# Side-chain replacements in a minibinder for a Burkholderiales HD domain protein

A tyrosine on the first helix of the target, an HD domain-containing protein from Burkholderiales, lay among nonpolar side chains in a site bordered by charged ones. A 79-residue minibinder faced this site with two helices.

Target sequence: MKLLDAYKLAATLHAGQVDKGGRPYIEHLSRVFIRVLEQGGERDQQIAALLHDAIEDGHTTEDSLLELGVPRTAVELIAVLTRREGQSYSDYIRGVLARDRAALVKRCDLADNLDEERLNVLAPQVSQRLKAKYGGALSILDGLVQDAA

Starting binder sequence: EKRLIEKYLKIIEKLLERMEVIIEKIKKAPGGDSDDSPKLRKELKKLQKALFKYMRKWFKFSKSLKKDEKKESKDKKKR

The two are predicted to dock like this:
Amino acid sequence: MKLLDAYKLAATLHAGQVDKGGRPYIEHLSRVFIRVLEQGGERDQQIAALLHDAIEDGHTTEDSLLELGVPRTAVELIAVLTRREGQSYSDYIRGVLARDRAALVKRCDLADNLDEERLNVLAPQVSQRLKAKYGGALSILDGLVQDAA
Amino acid sequence: EKRLIEKYLKIIEKLLERMEVIIEKIKKAPGGDSDDSPKLRKELKKLQKALFKYMRKWFKFSKSLKKDEKKESKDKKKR
Repeated sequence: MKLLDAYKLAATLHAGQVDKGGRPYIEHLSRVFIRVLEQGGERDQQIAALLHDAIEDGHTTEDSLLELGVPRTAVELIAVLTRREGQSYSDYIRGVLARDRAALVKRCDLADNLDEERLNVLAPQVSQRLKAKYGGALSILDGLVQDAA
Repeated sequence: EKRLIEKYLKIIEKLLERMEVIIEKIKKAPGGDSDDSPKLRKELKKLQKALFKYMRKWFKFSKSLKKDEKKESKDKKKR
């Protein structure tokens, strides 16, 4: 699968979707992809960056992505990056931490979510809550803080 | 239209290819300290801005197609 094909698929699956600040969701996915590229991410990690929310947001399935020509290694990364129903956020992040190649993509995702320009357009209480959530997750992925039981 | 959408996608593809080349040049610089690194990083930022410009243009078409689908769906419900 070429990167252009992955871009087209991500934009199609998330068409009309907006982030919490009202921006087209594909802008977030594009910035995450660019960060993954800058961090030396491989092709499957680059594709996973573009598609990492496609299953979680209910637009597709693992089997459908395989049928569309998404490489199995990228689909496996997307699956790891998909929070399962009933899974706590802490358990989700620990599962991502166990897979270094998925963790790279998630760190790039969290870095974009922590972008001050994205946070500053939100209500202060929402911005503060998201900073704490995403900052905590990033610290766990970097091994700086153990999650309290 | 579809022809304009494909034009924007081709531009996006060329931008992605150019960005990848620049990032590889930055990585291959011994010690990461090259006379060209500041120029390459400036070029990378320019390409990123252009990428978002054409992606925004593409999003406008996607949003317009979504509205047309809503109108079509409502008409079918009346049938």

All structures and binding effects described here were computed, and none was measured. Each variant was compared with the reference, meaning the best design up to that point. Replacements were always in the binder.

## K27H and M55Y

Binder Lys27, on the first helix, grazed target Gly40, while Met55, on the second, rested against target Tyr7 and Ser30. Replacing both was predicted to leave binding about the same, and the starting design remained the reference. His27 hydrogen-bonded to the backbone of target Glu38, and Tyr55 met target Tyr7 and Ile26. Binder Phe52 lost contact with target Ile34, possibly offsetting any gain.

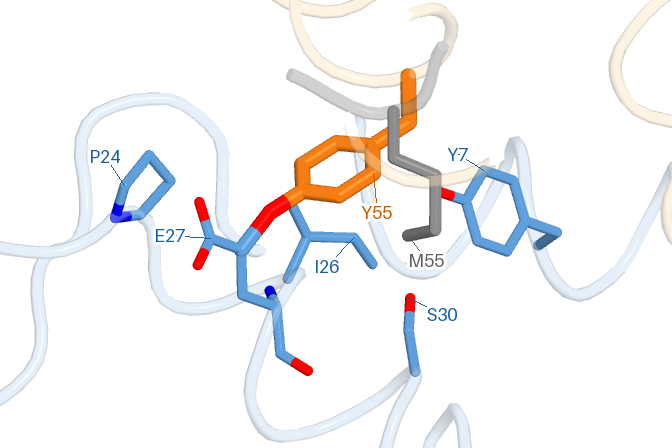
M55Y, with the old side chain in gray, the new in orange, and target Tyr7, Ile26, Ser30 and their neighbors in blue. In every panel, a dashed line is a polar contact in that particular model; the text goes by what most predictions agree on, which may be fewer bonds.

## L16F and R56L

Binder Leu16 touched target Phe33, and Arg56 formed a salt bridge with target Glu27 near the like-charged target Arg23. The pair was expected neither to help nor to hurt and was not kept. Neither new side chain could be placed reliably, so contacts offered no explanation.

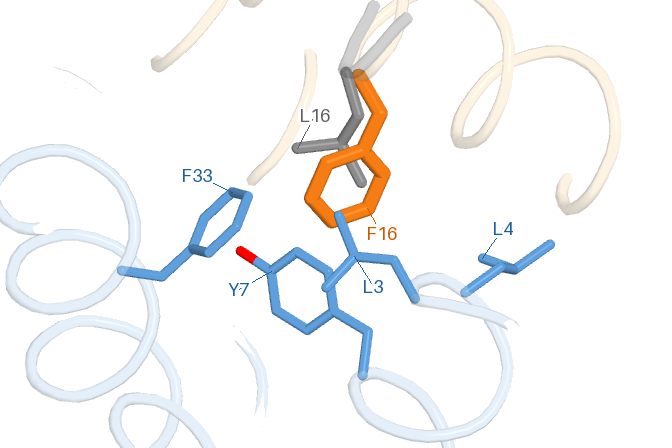
L16F beside target Leu3, Leu4, Tyr7 and Phe33.

## E13D and R56Q

This variant shortened Glu13, which lay against target Leu4, and neutralized Arg56, the partner of target Glu27. Predicted binding hardly moved, and the reference stood. Asp13 kept the Leu4 contact, and Gln56 hydrogen-bonded to Glu27, perhaps compensating for the salt bridge. Binder Phe52 again lost target Ile34.

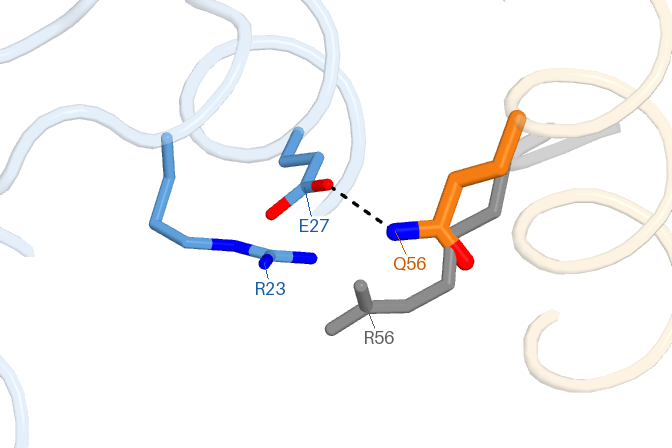
R56Q with target Arg23 and Glu27.

## R56E and F59Y

The charge of Arg56, opposite target Glu27, was reversed, and a hydroxyl was added to Phe59, which contacted target Pro24 and Ile26. No appreciable change in binding was predicted, so neither was retained. Glu56 had no stable partner, and Tyr59 moved to target Ala15. Contacts elsewhere were both gained and lost, but the salt bridge appeared dispensable.

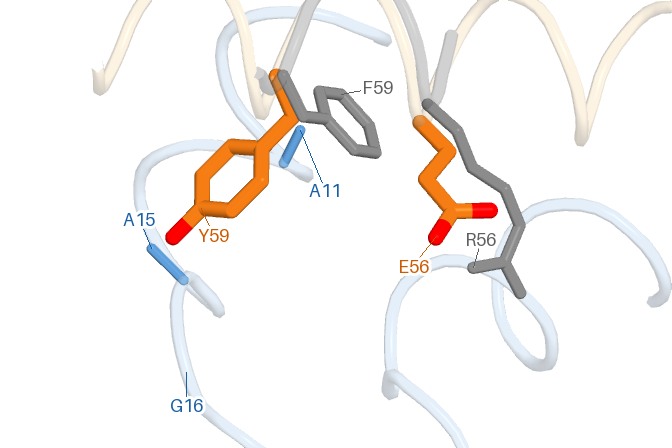
F59Y and R56E with target Ala11, Ala15 and Gly16, the old binder superimposed on the new pose.

## Q48D and M55V

On the binder's second helix, Gln48 touched target Ile34, and Met55 touched target Tyr7 and Ser30. Together the replacements were predicted to strengthen binding, and this variant became the reference.

Asp48 stayed on Ile34, despite the nearby negative charge of target Glu38, while Val55 sat against target Tyr7 and Ile26. Binder Leu44, Phe52 and Phe59 gained contacts with target Glu38, Glu27 and Ala11, respectively. Shorter side chains may have let the helix settle more snugly, though neither replacement was tested alone.

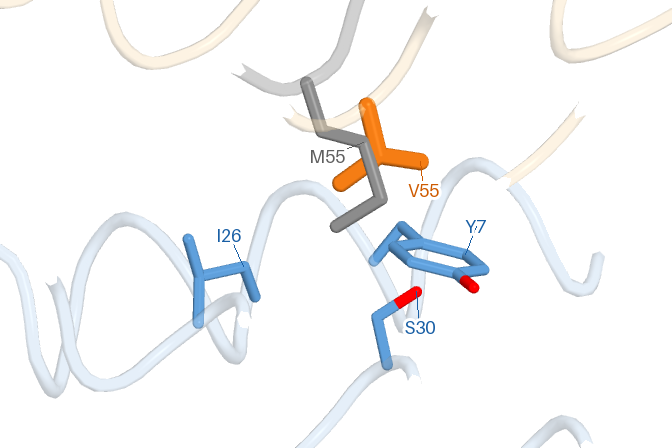
M55V with target Tyr7, Ile26 and Ser30.

## L16F and L44S

In the new reference, binder Leu16 nestled among target Leu3, Leu4, Tyr7 and Phe33, and Leu44 leaned on target Glu38. Enlarging the first and shrinking the second was expected to hurt badly, and both were dropped. No dependable binding geometry emerged. The ring may have fitted the cluster poorly, or serine may have removed useful packing.

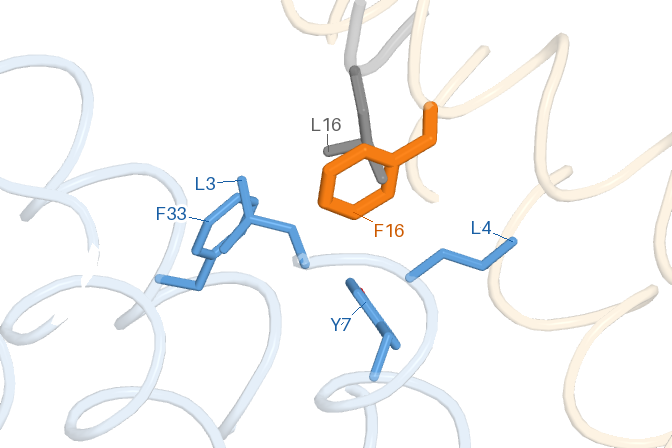
L16F among target Leu3, Leu4, Tyr7 and Phe33.

## L16V and F52Y

Leu16, in that same nonpolar cluster, became valine, while Phe52, lying across target Glu27, Ser30 and Arg31, became tyrosine. Binding was predicted to weaken greatly, so the reference was unchanged. The variant's placement was uncertain. Valine may have lacked leucine's reach, or the tyrosine hydroxyl may have lacked room.

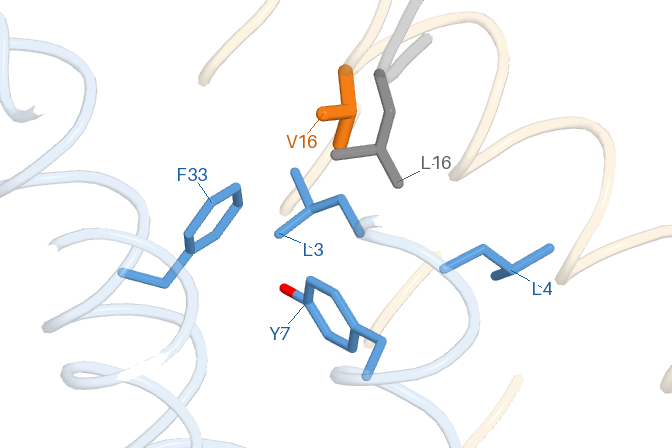
L16V with target Leu3, Leu4, Tyr7 and Phe33.

## I12Y and F59M

Binder Ile12 touched target Leu4, and Phe59 occupied a patch formed by target Ala11, Ala15, Pro24 and Ile26. These replacements were expected to hurt severely and were discarded. The new contacts could not be trusted, but a flexible methionine might cover that patch less well than a flat ring, and Tyr12 might be too bulky.

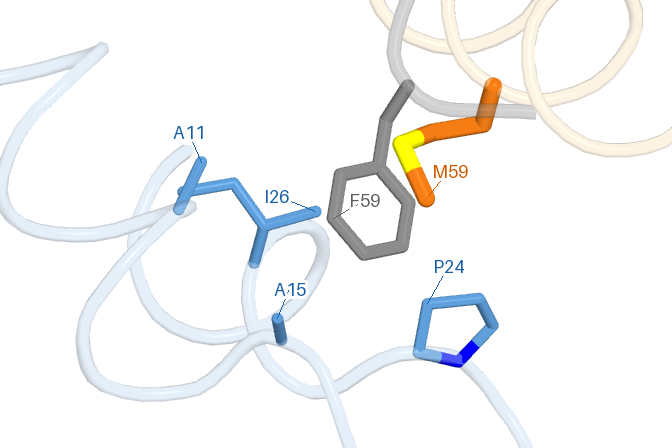
F59M with target Ala11, Ala15, Pro24 and Ile26, the variant superimposed on the earlier design's pose.

## V55I and R56I

Isoleucine replaced both Val55, which contacted target Tyr7 and Ile26, and Arg56, which paired with target Glu27. The variant was predicted to weaken binding and was set aside. As with Leu56 earlier, no reliable pose was found. Since glutamine and glutamate had been tolerated, position 56 may prefer a polar side chain, although Ile55 could also have contributed.

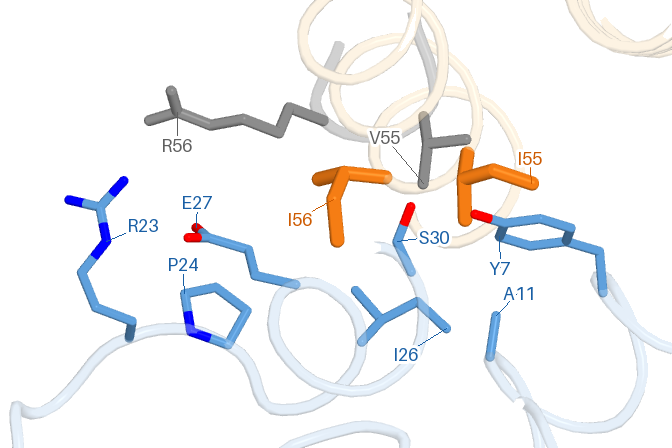
V55I and R56I with target residues including Tyr7, Arg23, Ile26 and Glu27.

## I23F and F59E

Ile23, against target Leu37, became aromatic, and Phe59, on the patch around target Ala15 and Ile26, became acidic. A large predicted weakening of binding ruled the pair out. Its geometry was unresolved. Placing a carboxylate on a nonpolar surface was probably costly, and Phe23 may have added crowding.

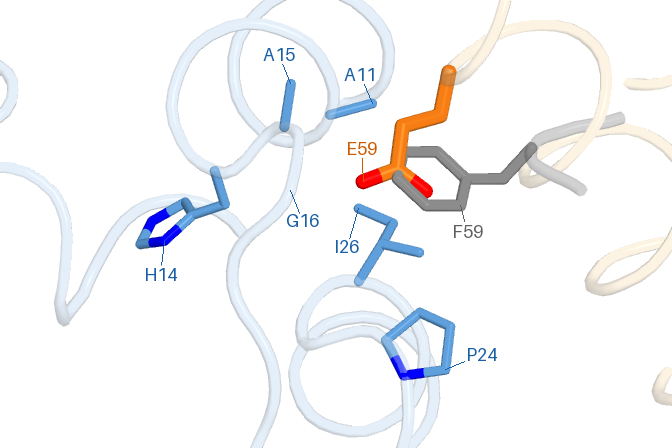
F59E with target Ala11, His14, Ala15, Gly16, Pro24 and Ile26.

## E13G and F59W

Glu13, beside target Leu4, lost its side chain, while Phe59 gained a larger ring over the same nonpolar patch. This combination was expected to hurt substantially and was not adopted. The binder could not be positioned with confidence. Glycine may have destabilized the first helix, or tryptophan may have outgrown the patch.

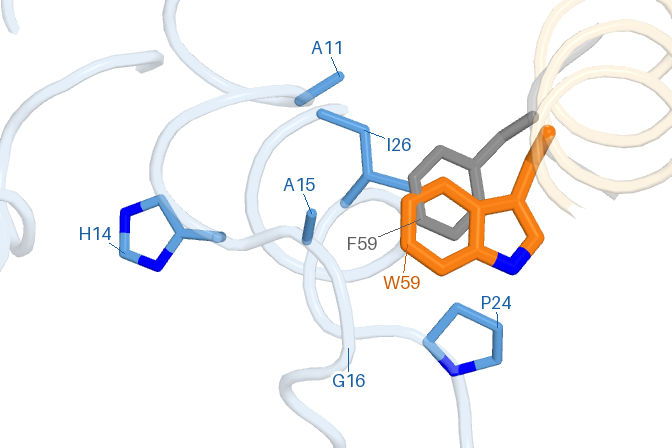
F59W with target Ala11, His14, Ala15, Gly16, Pro24 and Ile26.

## E13Q and I23V

Glu13, touching target Leu4, became its neutral amide, and Ile23, touching target Leu37, was shortened by one carbon. The pair was predicted to strengthen binding greatly, and both entered the reference.

Gln13 and Val23 kept the same partners, so the contacts did not explain the gain. Charge removal or an easier fit against Leu37 may have mattered, but their contributions could not be separated.

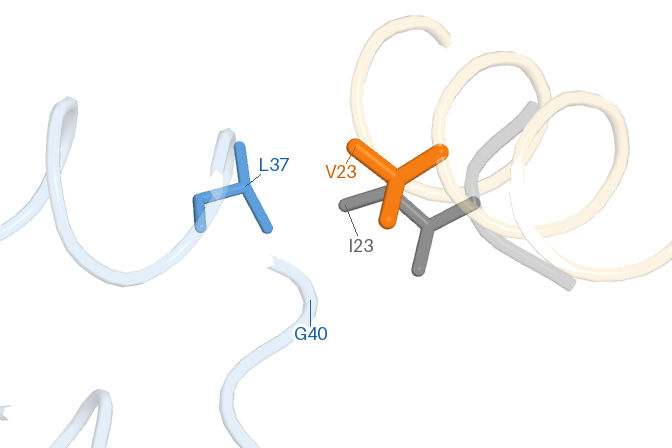
I23V with target Leu37 and Gly40.

## L16M and L44Q

Methionine replaced Leu16 among target Leu3, Leu4, Tyr7 and Phe33, and glutamine replaced Leu44 beside target Glu38. Binding was predicted to weaken sharply, and both leucines stayed. Like every variant altered at position 16, this one lacked a trustworthy pose. That suggested a preference for leucine's shape, although a second replacement was always present.

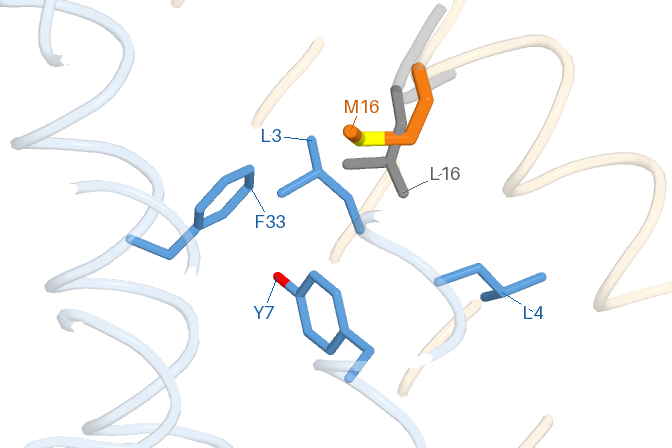
L16M with target Leu3, Leu4, Tyr7 and Phe33, the variant superimposed on the earlier design's pose.

## L9E and F52V

Binder Leu9 lay against target Lys8, and Phe52 spanned target Glu27, Ser30 and Arg31. Replacing them was expected to help, and the variant became the reference.

Glu9 formed a salt bridge with Lys8 and touched target Leu4, while Val52 retained only Glu27. The binder shifted, bringing its Met19 onto target Ile34 and its Val23 onto target Glu38. Binder Arg41 took over from Lys45 in a salt bridge with Glu38, Asp48 no longer sat near that like charge, and Gln13 left Leu4. Better charge pairing and a smaller residue at 52 may jointly have favored this seating.

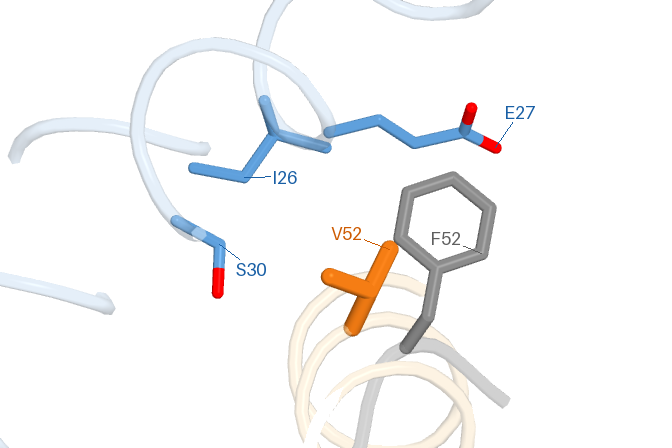
F52V with target Ile26, Glu27 and Ser30, the old binder superimposed on the new pose.

## D48A and L51F

Binder Asp48 now hydrogen-bonded to target Ser30 and touched target Ile34, while Leu51 rested on target Tyr7. The two replacements were predicted to weaken binding markedly and were rejected.

Ala48 kept Ile34 but lost the hydrogen bond, and Phe51 reached target Tyr7, Phe33 and Ile34. The pose shifted: binder Lys27 gained a hydrogen bond to the backbone of target Gly40, but Glu9 and Ile12 lost target Leu4, and Leu16 lost Tyr7. The ring may have gained its contacts by displacing the first helix, and the missing bond to Ser30 may have added to the cost.

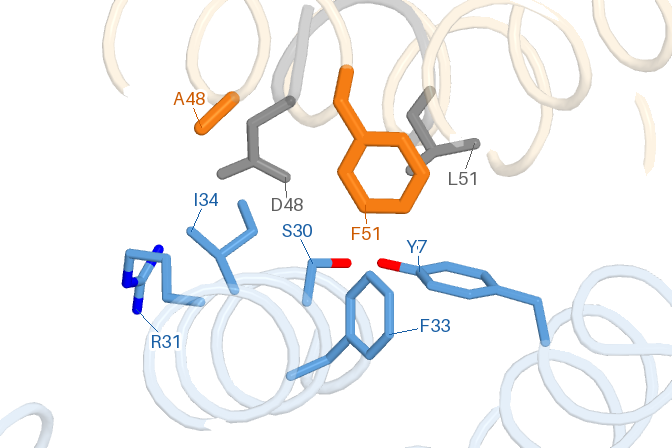
L51F and D48A with target Tyr7, Ser30, Arg31, Phe33 and Ile34.

## E20F and I26M

Binder Glu20 and Ile26 only brushed target Leu37 and Glu38, respectively. Their replacement was expected to make little difference, and the reference was retained. Phe20 reached target Leu3 and Leu37, while Met26 remained marginal. Extra nonpolar contact at this edge apparently added little.

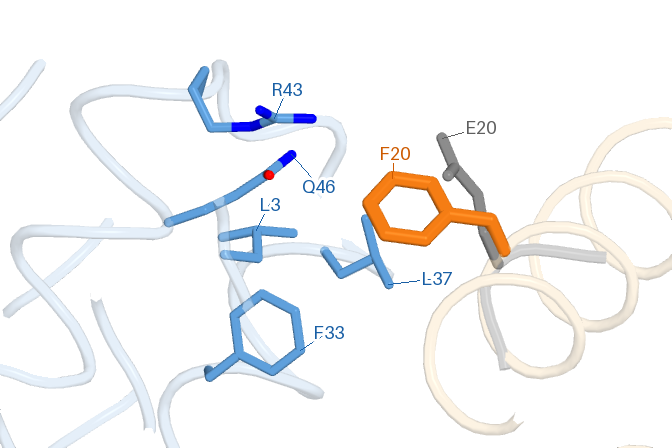
E20F with target Leu3, Phe33, Leu37, Arg43 and Gln46.

## L9E, E13Q, I23V, Q48D, F52V and M55V together

The best design carried these six replacements. Its interface was modelled with confidence, and it was predicted to bind far more strongly than the starting design.

Final binder sequence: EKRLIEKYEKIIQKLLERMEVIVEKIKKAPGGDSDDSPKLRKELKKLDKALVKYVRKWFKFSKSLKKDEKKESKDKKKR

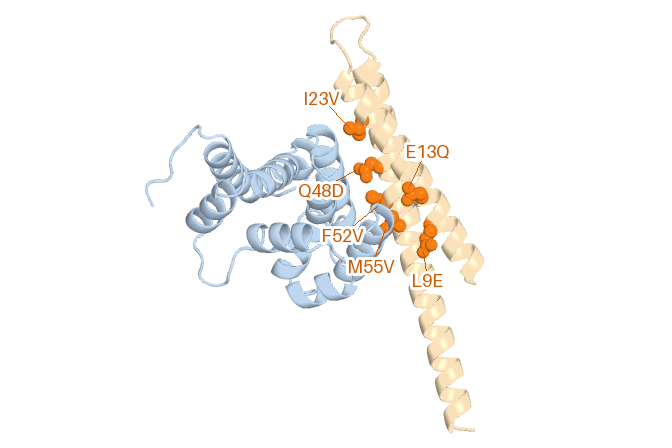
The final complex, with the target in pale blue, the binder in pale orange and the replaced side chains as orange spheres.

The predictions favored a nonpolar core of modest side chains: binder Leu16 against target Leu3, Tyr7 and Phe33, with Leu51 and Val55 also on Tyr7. Binder Ile12 covered target Leu4, and Met19 and Leu44 covered target Ile34. Valine suited positions 23, 52 and 55, though each arrived with another replacement. Position 59, finally against target Thr12 and Ala15, suited phenylalanine, with tyrosine tolerated in an early variant.

Around that core, the predictions favored matched polar partners: binder Glu9 for target Lys8, Arg41 for target Glu38, and Asp48 for target Ser30, along with glutamine at 13 and a polar residue at 56. Subject to the same caution about paired replacements, they argued against replacing Leu16, making position 44 polar, putting glycine at 13, or using methionine, glutamate or tryptophan at 59. Larger aromatic side chains at 12, 23, 51 and 52 were also disfavored.